Designing an antibody against a DUF4279 protein

The target is a DUF4279 domain-containing protein from Bacteroidota, possibly just one domain of it. The binding site spans helical residues including W14, N18, E22, V64 and K75, a loop from G25 to K30, and a strand from W46 to L50.

Target sequence: MKYQNLYIDFEPSWETYNKVTEIIGRIPQKHEKSEFDETNEPSTWWLQLLEDEENDIYVDFINVFMDLLEPKFDKLKNIGIEKENILIWLVYEYEQQCALGFNPKELERLGKNGIALNIDCHERRK

Starting antibody Fv: VH: EVQLQQSGPELVKPGASVKISCKASGYDFVVLGNNWVKQSHGKSLEWIGDIITDDDAASYNQKFKARATLTVDKSSSTAYMELRSLTSEDSAVYYCVKELYSPEENTYMAVWGTGTTVTVSS VL: DIVMTQSPASLAVSLGQRATISCRASKSIIYLSNTYLHWYQQKPGQPPKLLIYLVSDHPSGVPVRFSGSGSGTDFTLNIHPVEEEDVATYYCQHEPSSPWTFGSGTKLEIK

This is the structural model for those sequences.
């Protein structure tokens, strides 16, 4: 199974979290907080995409996330979100082999915008 | 309660333009988008496009992109849709749809306006 | 674009029984816990009203007799028990990619 995550990190603040939500215009992943940490302010805003393993449908996650981000970099910067605060992760839970390939145009797009791609390949537990 | 009030019905000639307003009241949520939807003959629903704020570029369904313009007046909480070069196929009810979200409460709302009937007749 | 195929086009159900409405996406729309598949209810002469969001979540004020489920390409709205006020047309909708796409609707009637 593959997960593709976009993270936007910032100093803990509900105000910043809400501004990021408005700037990006998407419902973020719900916080899974302990019931005892109700006063904690969030420091991460994130989205997750999931590929359908059974149908082997490629999700173009780099372009999906970059389409959301590129028109918004200036607005994000105005609220203190720099490009190093923006992380794209691919998490690949594999059974026998972790084989990955990337389109050169997508990698160029990440590089030109200064956005990191992070990869976590790990074996699915039996 | 969140309410979206749209401008009244329009009777227009082929080739004319219409500009529909949608005024929002009664909310304190993050706005995810101001959307516009066409409903023909009480059945078919088609998305026209969206715009988040007055300083964002609108996104359009390719079918409408050449003829539609979406704008927002933030000071009056009013969204607008202009549709140009009308034909009889544009006779429909047009809805504004505001997407709202509260991250603290994990609450999503899609609030629909009252609808604006557009009738194109020669 | 993702095409939403909704079935049946019309459905007649006795009061108190179960109504089941299906929606199929032309491509898988699972790409996480935020599957952007919504259900709307539209009564005659009214705008559509959000009934279920993100496959199975309830807006405030929606009765628990409405439930949503599904994953991948196949999604279901269940109404149990059906009440007289449920006479309406029901639409599924997908939105995480432009454009928003709607099913063709299912008209629910009481027999």
């Amino acid at each position: 199974m593959k997960y593709q995550n976009l993270y936007i990190d910032f100093e803990p603040s509900w105000e910043t979290y809400n501004k990021v939500t408005e700037i990006i215009g998407r419902i973020p992943q719900k916080h899974e907080k302990s019931e005892f940490d109700e006063t904690n302010e969030p420091s991460t805003w994130w989205l997750q995409l999931l590929e359908d393993e059974e149908n082997d449908i490629y999700v173009d996650f780099i372009n999906v996330f970059m389409d959301l981000l590129e028109p918004k970099f200036d607005k994000l910067k105005n609220i203190g979100i720099e490009k190093e605060n923006i992380l794209i992760w691919l998490v690949y839970e594999y059974e026998q082999q972790c084989a990955l390939g990337f389109n050169p145009k997508e990698l160029e797009r990440l590089g030109k915008n200064g956005i990191a791609l992070n990869i976590d390949c790990h074996e699915r537990r039996k | 309660e969140v309410q979206l009030q749209q401008s009244g019905p329009e009777l227009v000639k082929p080739g004319a333009s219409v500009k529909i307003s949608c005024k929002a009241s009664g909310y304190d949520f993050v706005v995810l988008g101001n959307n516009w939807v066409k409903q023909s003959h009480g059945k078919s629903l088609e998305w026209i496009g969206d715009i988040i704020t007055d300083d964002d570029a609108a996104s359009y369904n390719q079918k409408f992109k050449a003829r539609a313009t979406l704008t927002v007046d933030k000071s009056s909480s009013t969204a607008y849709m202009e549709l140009r070069s009308l034909t009889s196929e544009d006779s429909a009810v047009y809805y504004c749809v505001k997407e709202l979200y509260s991250p603290e409460e994990n609450t999503y709302m899609a609030v629909w306006g009252t609808g604006t009937t557009v009738t194109v007749s020669s | 674009d993702i095409v939403m195929t909704q079935s049946p086009a019309s459905l007649a159900v006795s009061l108190g029984q179960r109504a089941t409405i299906s929606c199929r996406a032309s491509k898988s729309i699972i790409y996480l816990s935020n599957t952007y598949l919504h259900w709307y209810q539209q009564k005659p002469g009214q705008p559509p009203k959000l009934l279920i969001y993100l496959v199975s979540d309830h807006p405030s004020g929606v009765p628990v007799r409405f439930s949503g489920s599904g994953s991948g390409t196949d999604f279901t709205l269940n109404i149990h028990p059906v009440e007289e006020e449920d006479v309406a047309t029901y639409y599924c909708q997908h939105e995480p990619s432009s454009p928003w796409t709607f099913g063709s609707g299912t008209k629910l009637e009481i027999k």

Numbering runs sequentially along each chain. Antibody residues are marked VH or VL, and unmarked ones are the target's. All structures and binding changes here come from a prediction model, and none is measured.

The first variant changes VH D to S at position 55 and VH P to L at position 103. We'd expect binding to be much weaker than the starting design's. VH D55 formed a salt bridge with K75, and VH P103 rested against Y17 and N18. The model cannot place the variant reliably, so there are no new contacts to explain the drop.

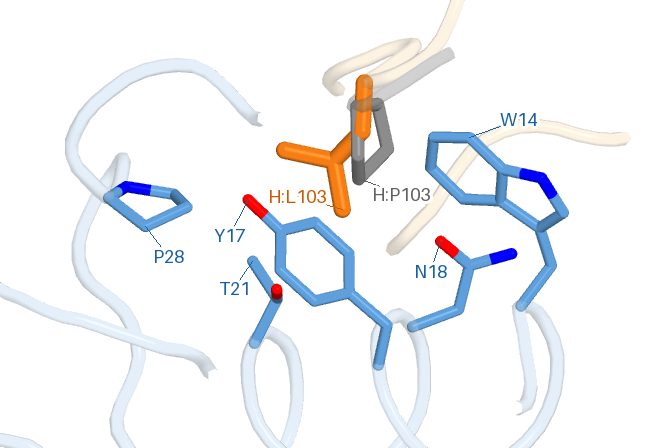
VH P (gray) to L (orange) at position 103, with target W14, Y17 and N18 in blue. Here and below, any dashes link polar atoms that lie close in one sampled model; the description keeps to bonds found in a majority of the models.

Next come VH E to L at position 104 and VH Y to I at position 108. Predicted affinity is again far below the start's. The original side chains lay against W14 and I27, respectively, but with the docking uncertain, we can't say which matters.

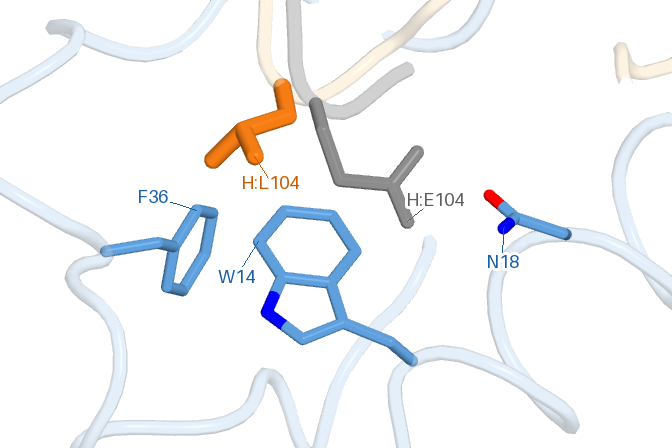
VH E to L at position 104, with W14, N18 and F36.

Another variant pairs VH P to I at position 103 with VL Y to E at position 31. Our model estimates that this boosts binding. VH I103 keeps proline's contacts and reaches W14, a natural partner for a branched hydrocarbon, while VH E104 lets go of that ring. VL E31, unlike the tyrosine, settles against L50 and makes a backbone-to-backbone hydrogen bond with it. Either could help, and both carry forward as the best design so far.

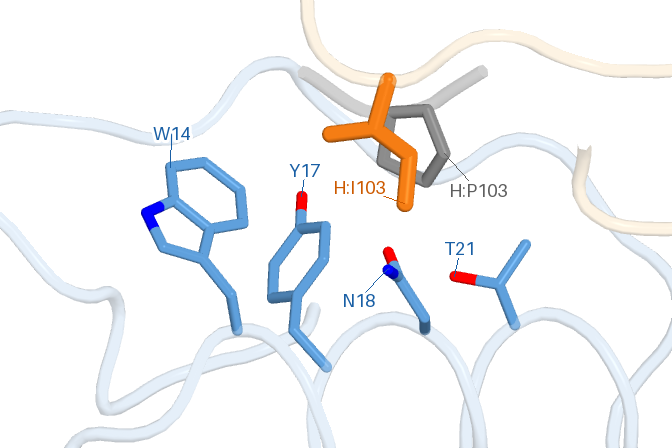
VH P to I at position 103, with W14, Y17 and N18.

On that background come VH L to F at position 32 and VH A to L at position 57. The model says these greatly weaken the interface. VH L32 sat against G25 and I27, but the phenylalanine lands on N18 and T21 as the antibody shifts. VH L57 reaches K75, while VH V30 loses T21 and E22. The ring may not fit leucine's spot.

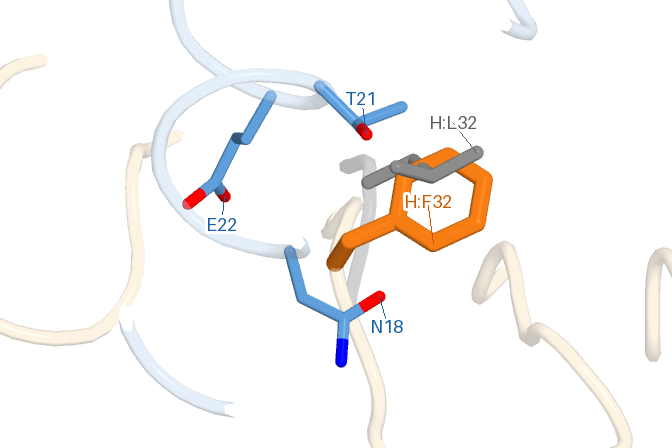
VH L to F at position 32, with N18, T21 and E22, the old binder overlaid on the new pose.

With VH T to L at position 53 and VL S to I at position 33, we'd expect much weaker binding than the best design so far. VH L53 trades a hydrogen bond to K75 for packing against E22 and K75. VL S33 hydrogen-bonded to Q29 and the Q48 backbone, whereas isoleucine only grazes the strand. Losing these hydroxyl groups plausibly hurts.

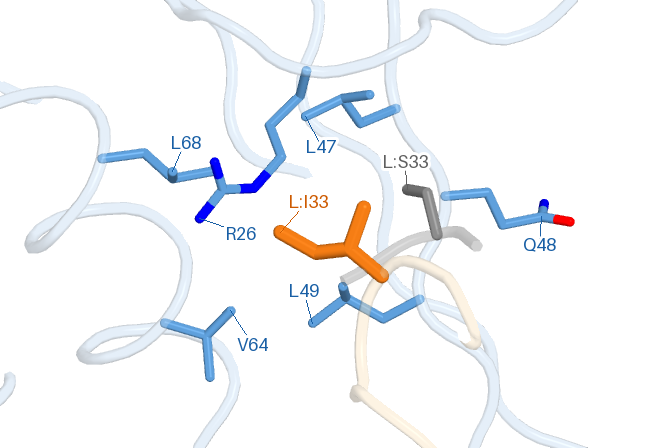
VL S to I at position 33, with L47, Q48 and L49, the old binder overlaid on the new pose.

Then come VH L to V at position 32 and VL E to D at position 31. Affinity seems lower in the prediction. The antibody shifts, taking the shorter VH V32 away from G25 and I27 to K19 and E22. VL D31 gives up L50 for a salt bridge with R26, and the salt bridges to K75 disappear.

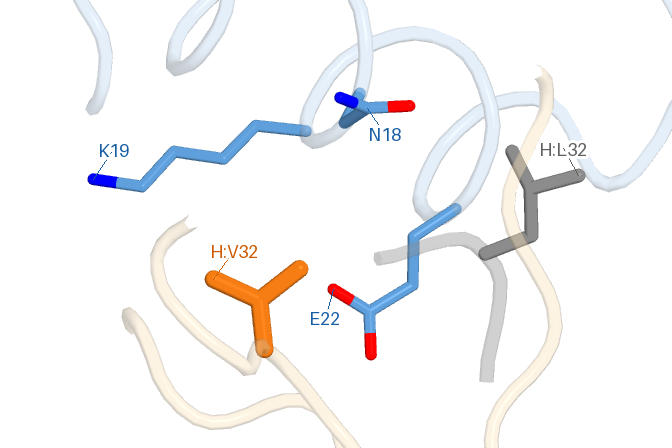
VH L to V at position 32, with N18, K19 and E22, the old binder overlaid on the new pose.

For VH L to S at position 32 and VH I to R at position 103, our model estimates diminished binding. The serine leaves the loop and only brushes E22. VH R103 keeps W14 and pairs with E41, but drops Y17 and N18. The pose moves, and the new charge pair apparently can't repay the lost packing.

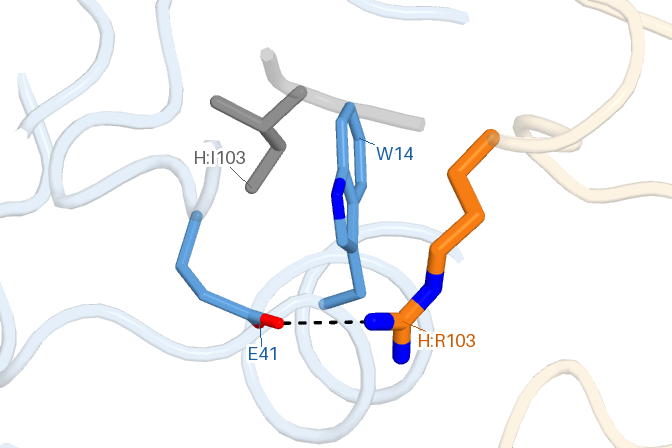
VH I to R at position 103, with W14 and E41, the old binder overlaid on the new pose.

The next variant has VH V to W at position 31 and VL S to L at position 33. The model says the interface weakens sharply. VH W31, like the valine, hardly meets E22. VL L33 finds greasy company in L49, V64 and F65, but serine's hydrogen bonds vanish, and the shifted pose puts VH D54 near the like-charged E22. Both hydrophobic replacements for VL S33 suggest that its polar contacts matter, though neither is tested alone.

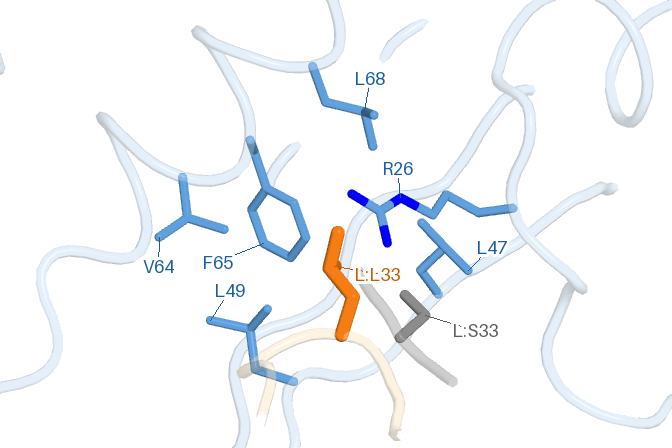
VL S to L at position 33, with L49, V64 and F65, the old binder overlaid on the new pose.

With VH Y to V at position 108 and VL L to W at position 32, we'd expect weaker binding. VH V108 still touches I27, and VL W32 keeps leucine's hold on L47, L49, V64 and F65 while adding R26. Yet the antibody moves, and VH L32 loses G25 and I27. Tryptophan may be too bulky here.

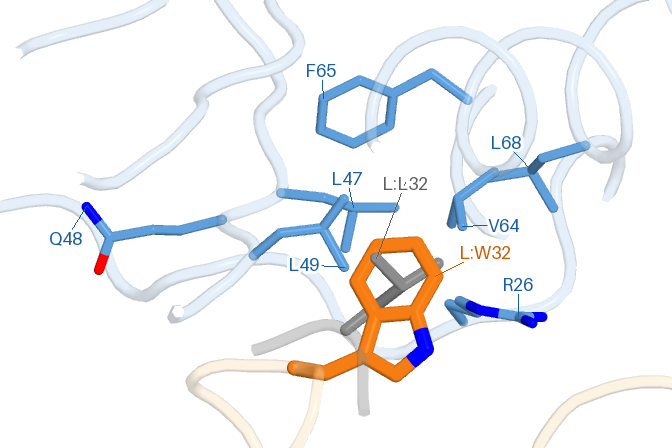
VL L to W at position 32, with R26, L47, L49, V64 and F65.

Next are VH Y to V at position 101 and VL T to Y at position 35. Predicted affinity is far lower. VH Y101 lay against I27, while the valine merely skims T21, probably lacking the reach. VL Y35 contacts L50 more fully than threonine did, but VH L32 slips off I27 and VH I103 off W14 and Y17.

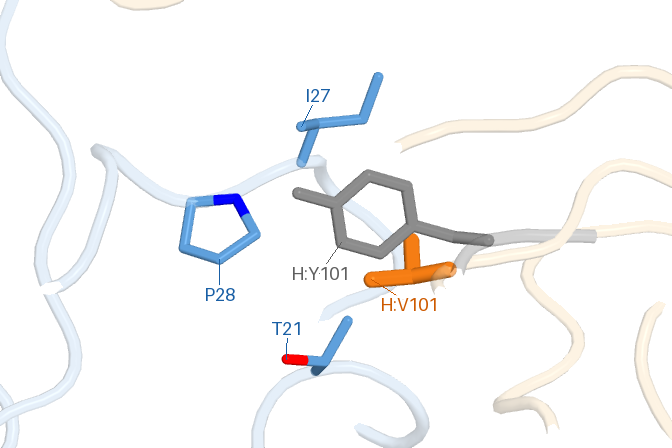
VH Y to V at position 101, with T21, I27 and P28.

For VH F to S at position 29 and VL E to Q at position 31, our model estimates about the same binding. Neither residue at VH 29 holds the target. VL Q31 preserves the packing and backbone bond with L50, suggesting glutamate's charge is dispensable. The best design so far stays unchanged.

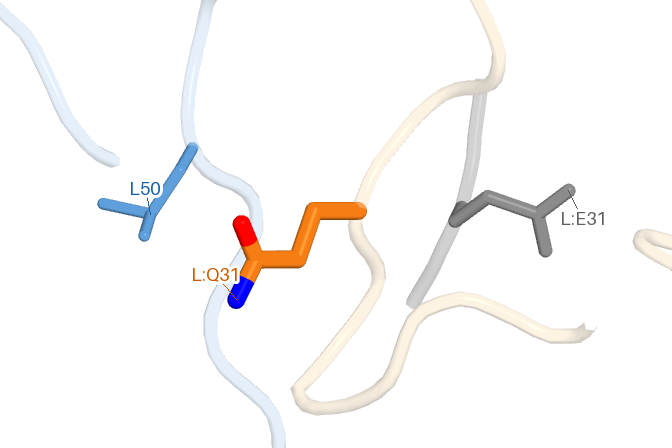
VL E to Q at position 31, with L50.

Now come VH A to L at position 57 and VL P to S at position 96. The model says these strengthen the interface. Neither old residue had a stable contact. VH L57 leans on K75, whose long hydrocarbon stem suits leucine, while VL S96 and neighboring VL E95 hydrogen-bond to R26 through their backbones. Removing proline may let that loop adjust. VL I30 also gains V64, although VH D55 loses its K75 salt bridge. Both changes join the best design so far.

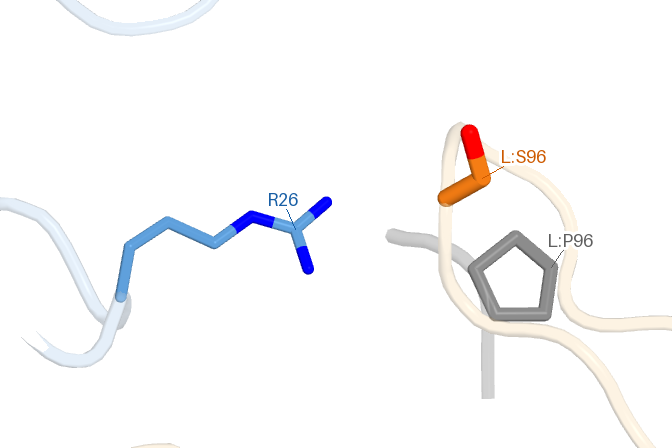
VL P to S at position 96, with R26.

Starting from there, with VL E to D at position 95 and VL S to D at position 98, we'd expect weaker binding. VL D95 retains the backbone bond to R26, VL 98 still has no lasting contact, and VH D55 even regains K75. The contacts don't explain this decline.

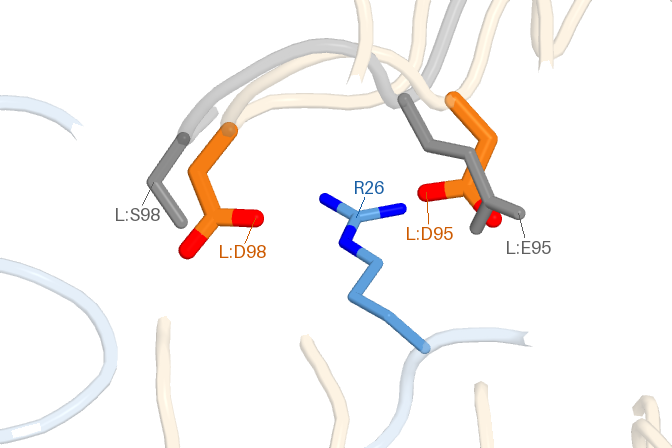
VL E to D at position 95 and S to D at position 98, with R26.

With VH I to L at position 52 and VH T to E at position 107, affinity is seemingly unchanged in the model. VH 52 remains at the fringe of I23 and K72, and VH 107 engages nothing consistently. VH D56 loses its K75 salt bridge at little apparent cost. Neither change is kept.

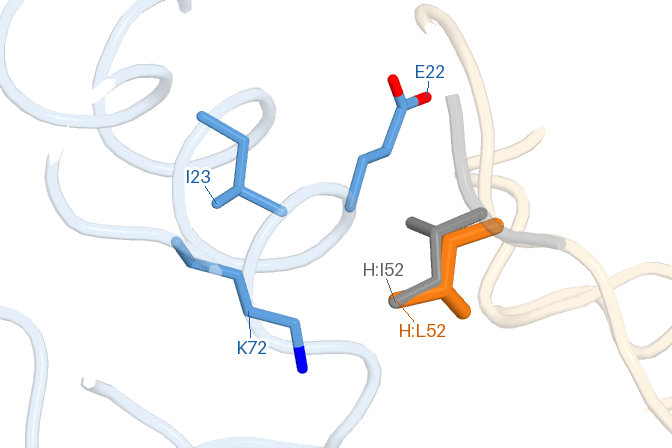
VH I to L at position 52, with E22, I23 and K72.

Another variant combines VH L to F at position 32 with VH G to T at position 33. Our model estimates greatly diminished binding. VH T33, like the glycine, makes no firm contact. The phenylalanine abandons G25 and I27 and only grazes E22, while the shifted antibody loses the contact between VH I103 and Y17.

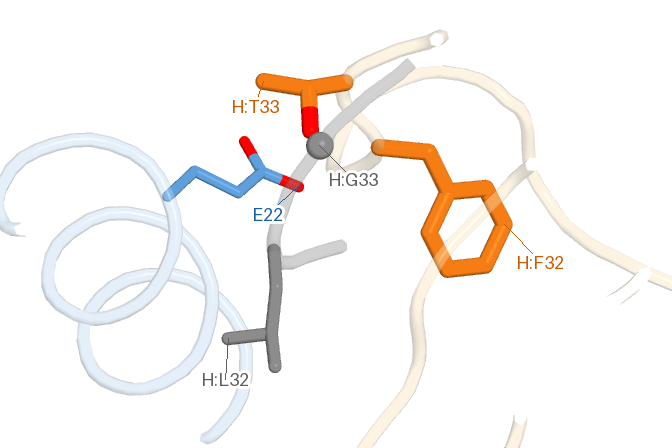
VH L to F at position 32 and G to T at position 33, with E22, the old binder overlaid on the new pose.

Pairing VH L to F at position 32 with VH I to L at position 52, the model says, severely weakens the interface. VH L52 now presses on E22 and I23, but VH F32 again leaves the loop, and VH V30 comes off its helix. Since VH L52 was tolerated earlier, phenylalanine is the likelier cause.

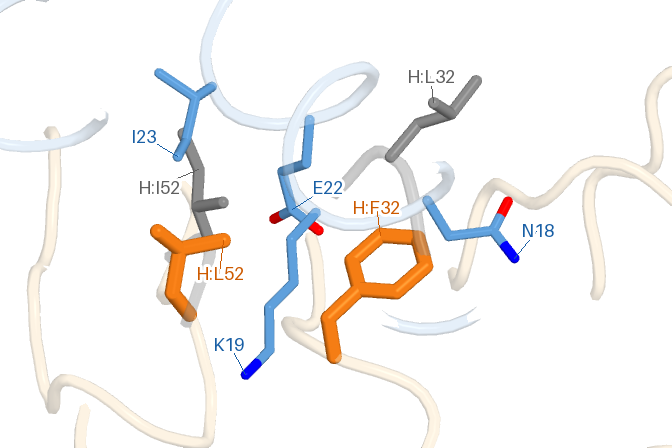
VH L to F at position 32 and I to L at position 52, with N18, E22 and I23, the old binder overlaid on the new pose.

The best design overall carries VH L57, VH I103, VL E31 and VL S96. It has a confidently modelled interface and is predicted to bind far better than the start.

Its sequence: VH: EVQLQQSGPELVKPGASVKISCKASGYDFVVLGNNWVKQSHGKSLEWIGDIITDDDLASYNQKFKARATLTVDKSSSTAYMELRSLTSEDSAVYYCVKELYSIEENTYMAVWGTGTTVTVSS VL: DIVMTQSPASLAVSLGQRATISCRASKSIIELSNTYLHWYQQKPGQPPKLLIYLVSDHPSGVPVRFSGSGSGTDFTLNIHPVEEEDVATYYCQHESSSPWTFGSGTKLEIK

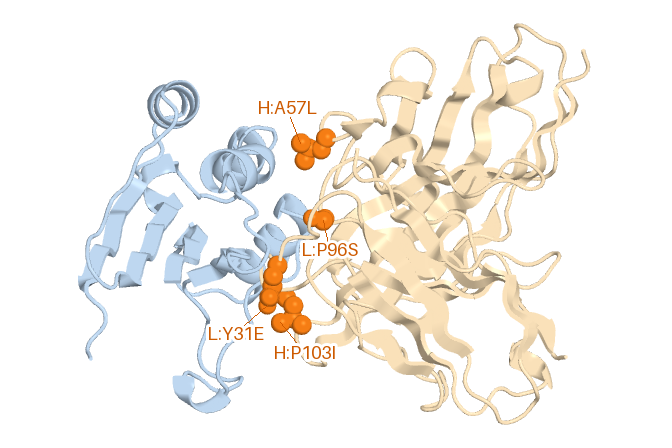
The final complex, with the target pale blue, the antibody pale orange and changed side chains as orange spheres.

The predictions favor medium-sized hydrophobic side chains at several anchors: VH V30 on N18, T21 and E22, VH I103 on W14, Y17 and N18, VH L32 on G25 and I27, and VL L32 on L47, L49 and F65. Tyrosines at VH 101 and 108 also cover I27, and VH L57 and D56 meet K75 with packing and charge.

On the polar side, they favor a small hydrogen-bonding serine at VL 33, glutamate or glutamine at VL 31 beside L50, and VL 95 and 96 presenting their backbones to R26. Because changes come in pairs, these preferences are inferences. The things to avoid appear to be replacing VH L32 with anything larger or smaller, making VL 33 hydrophobic, enlarging VL L32, and trading well-seated packing for a new salt bridge.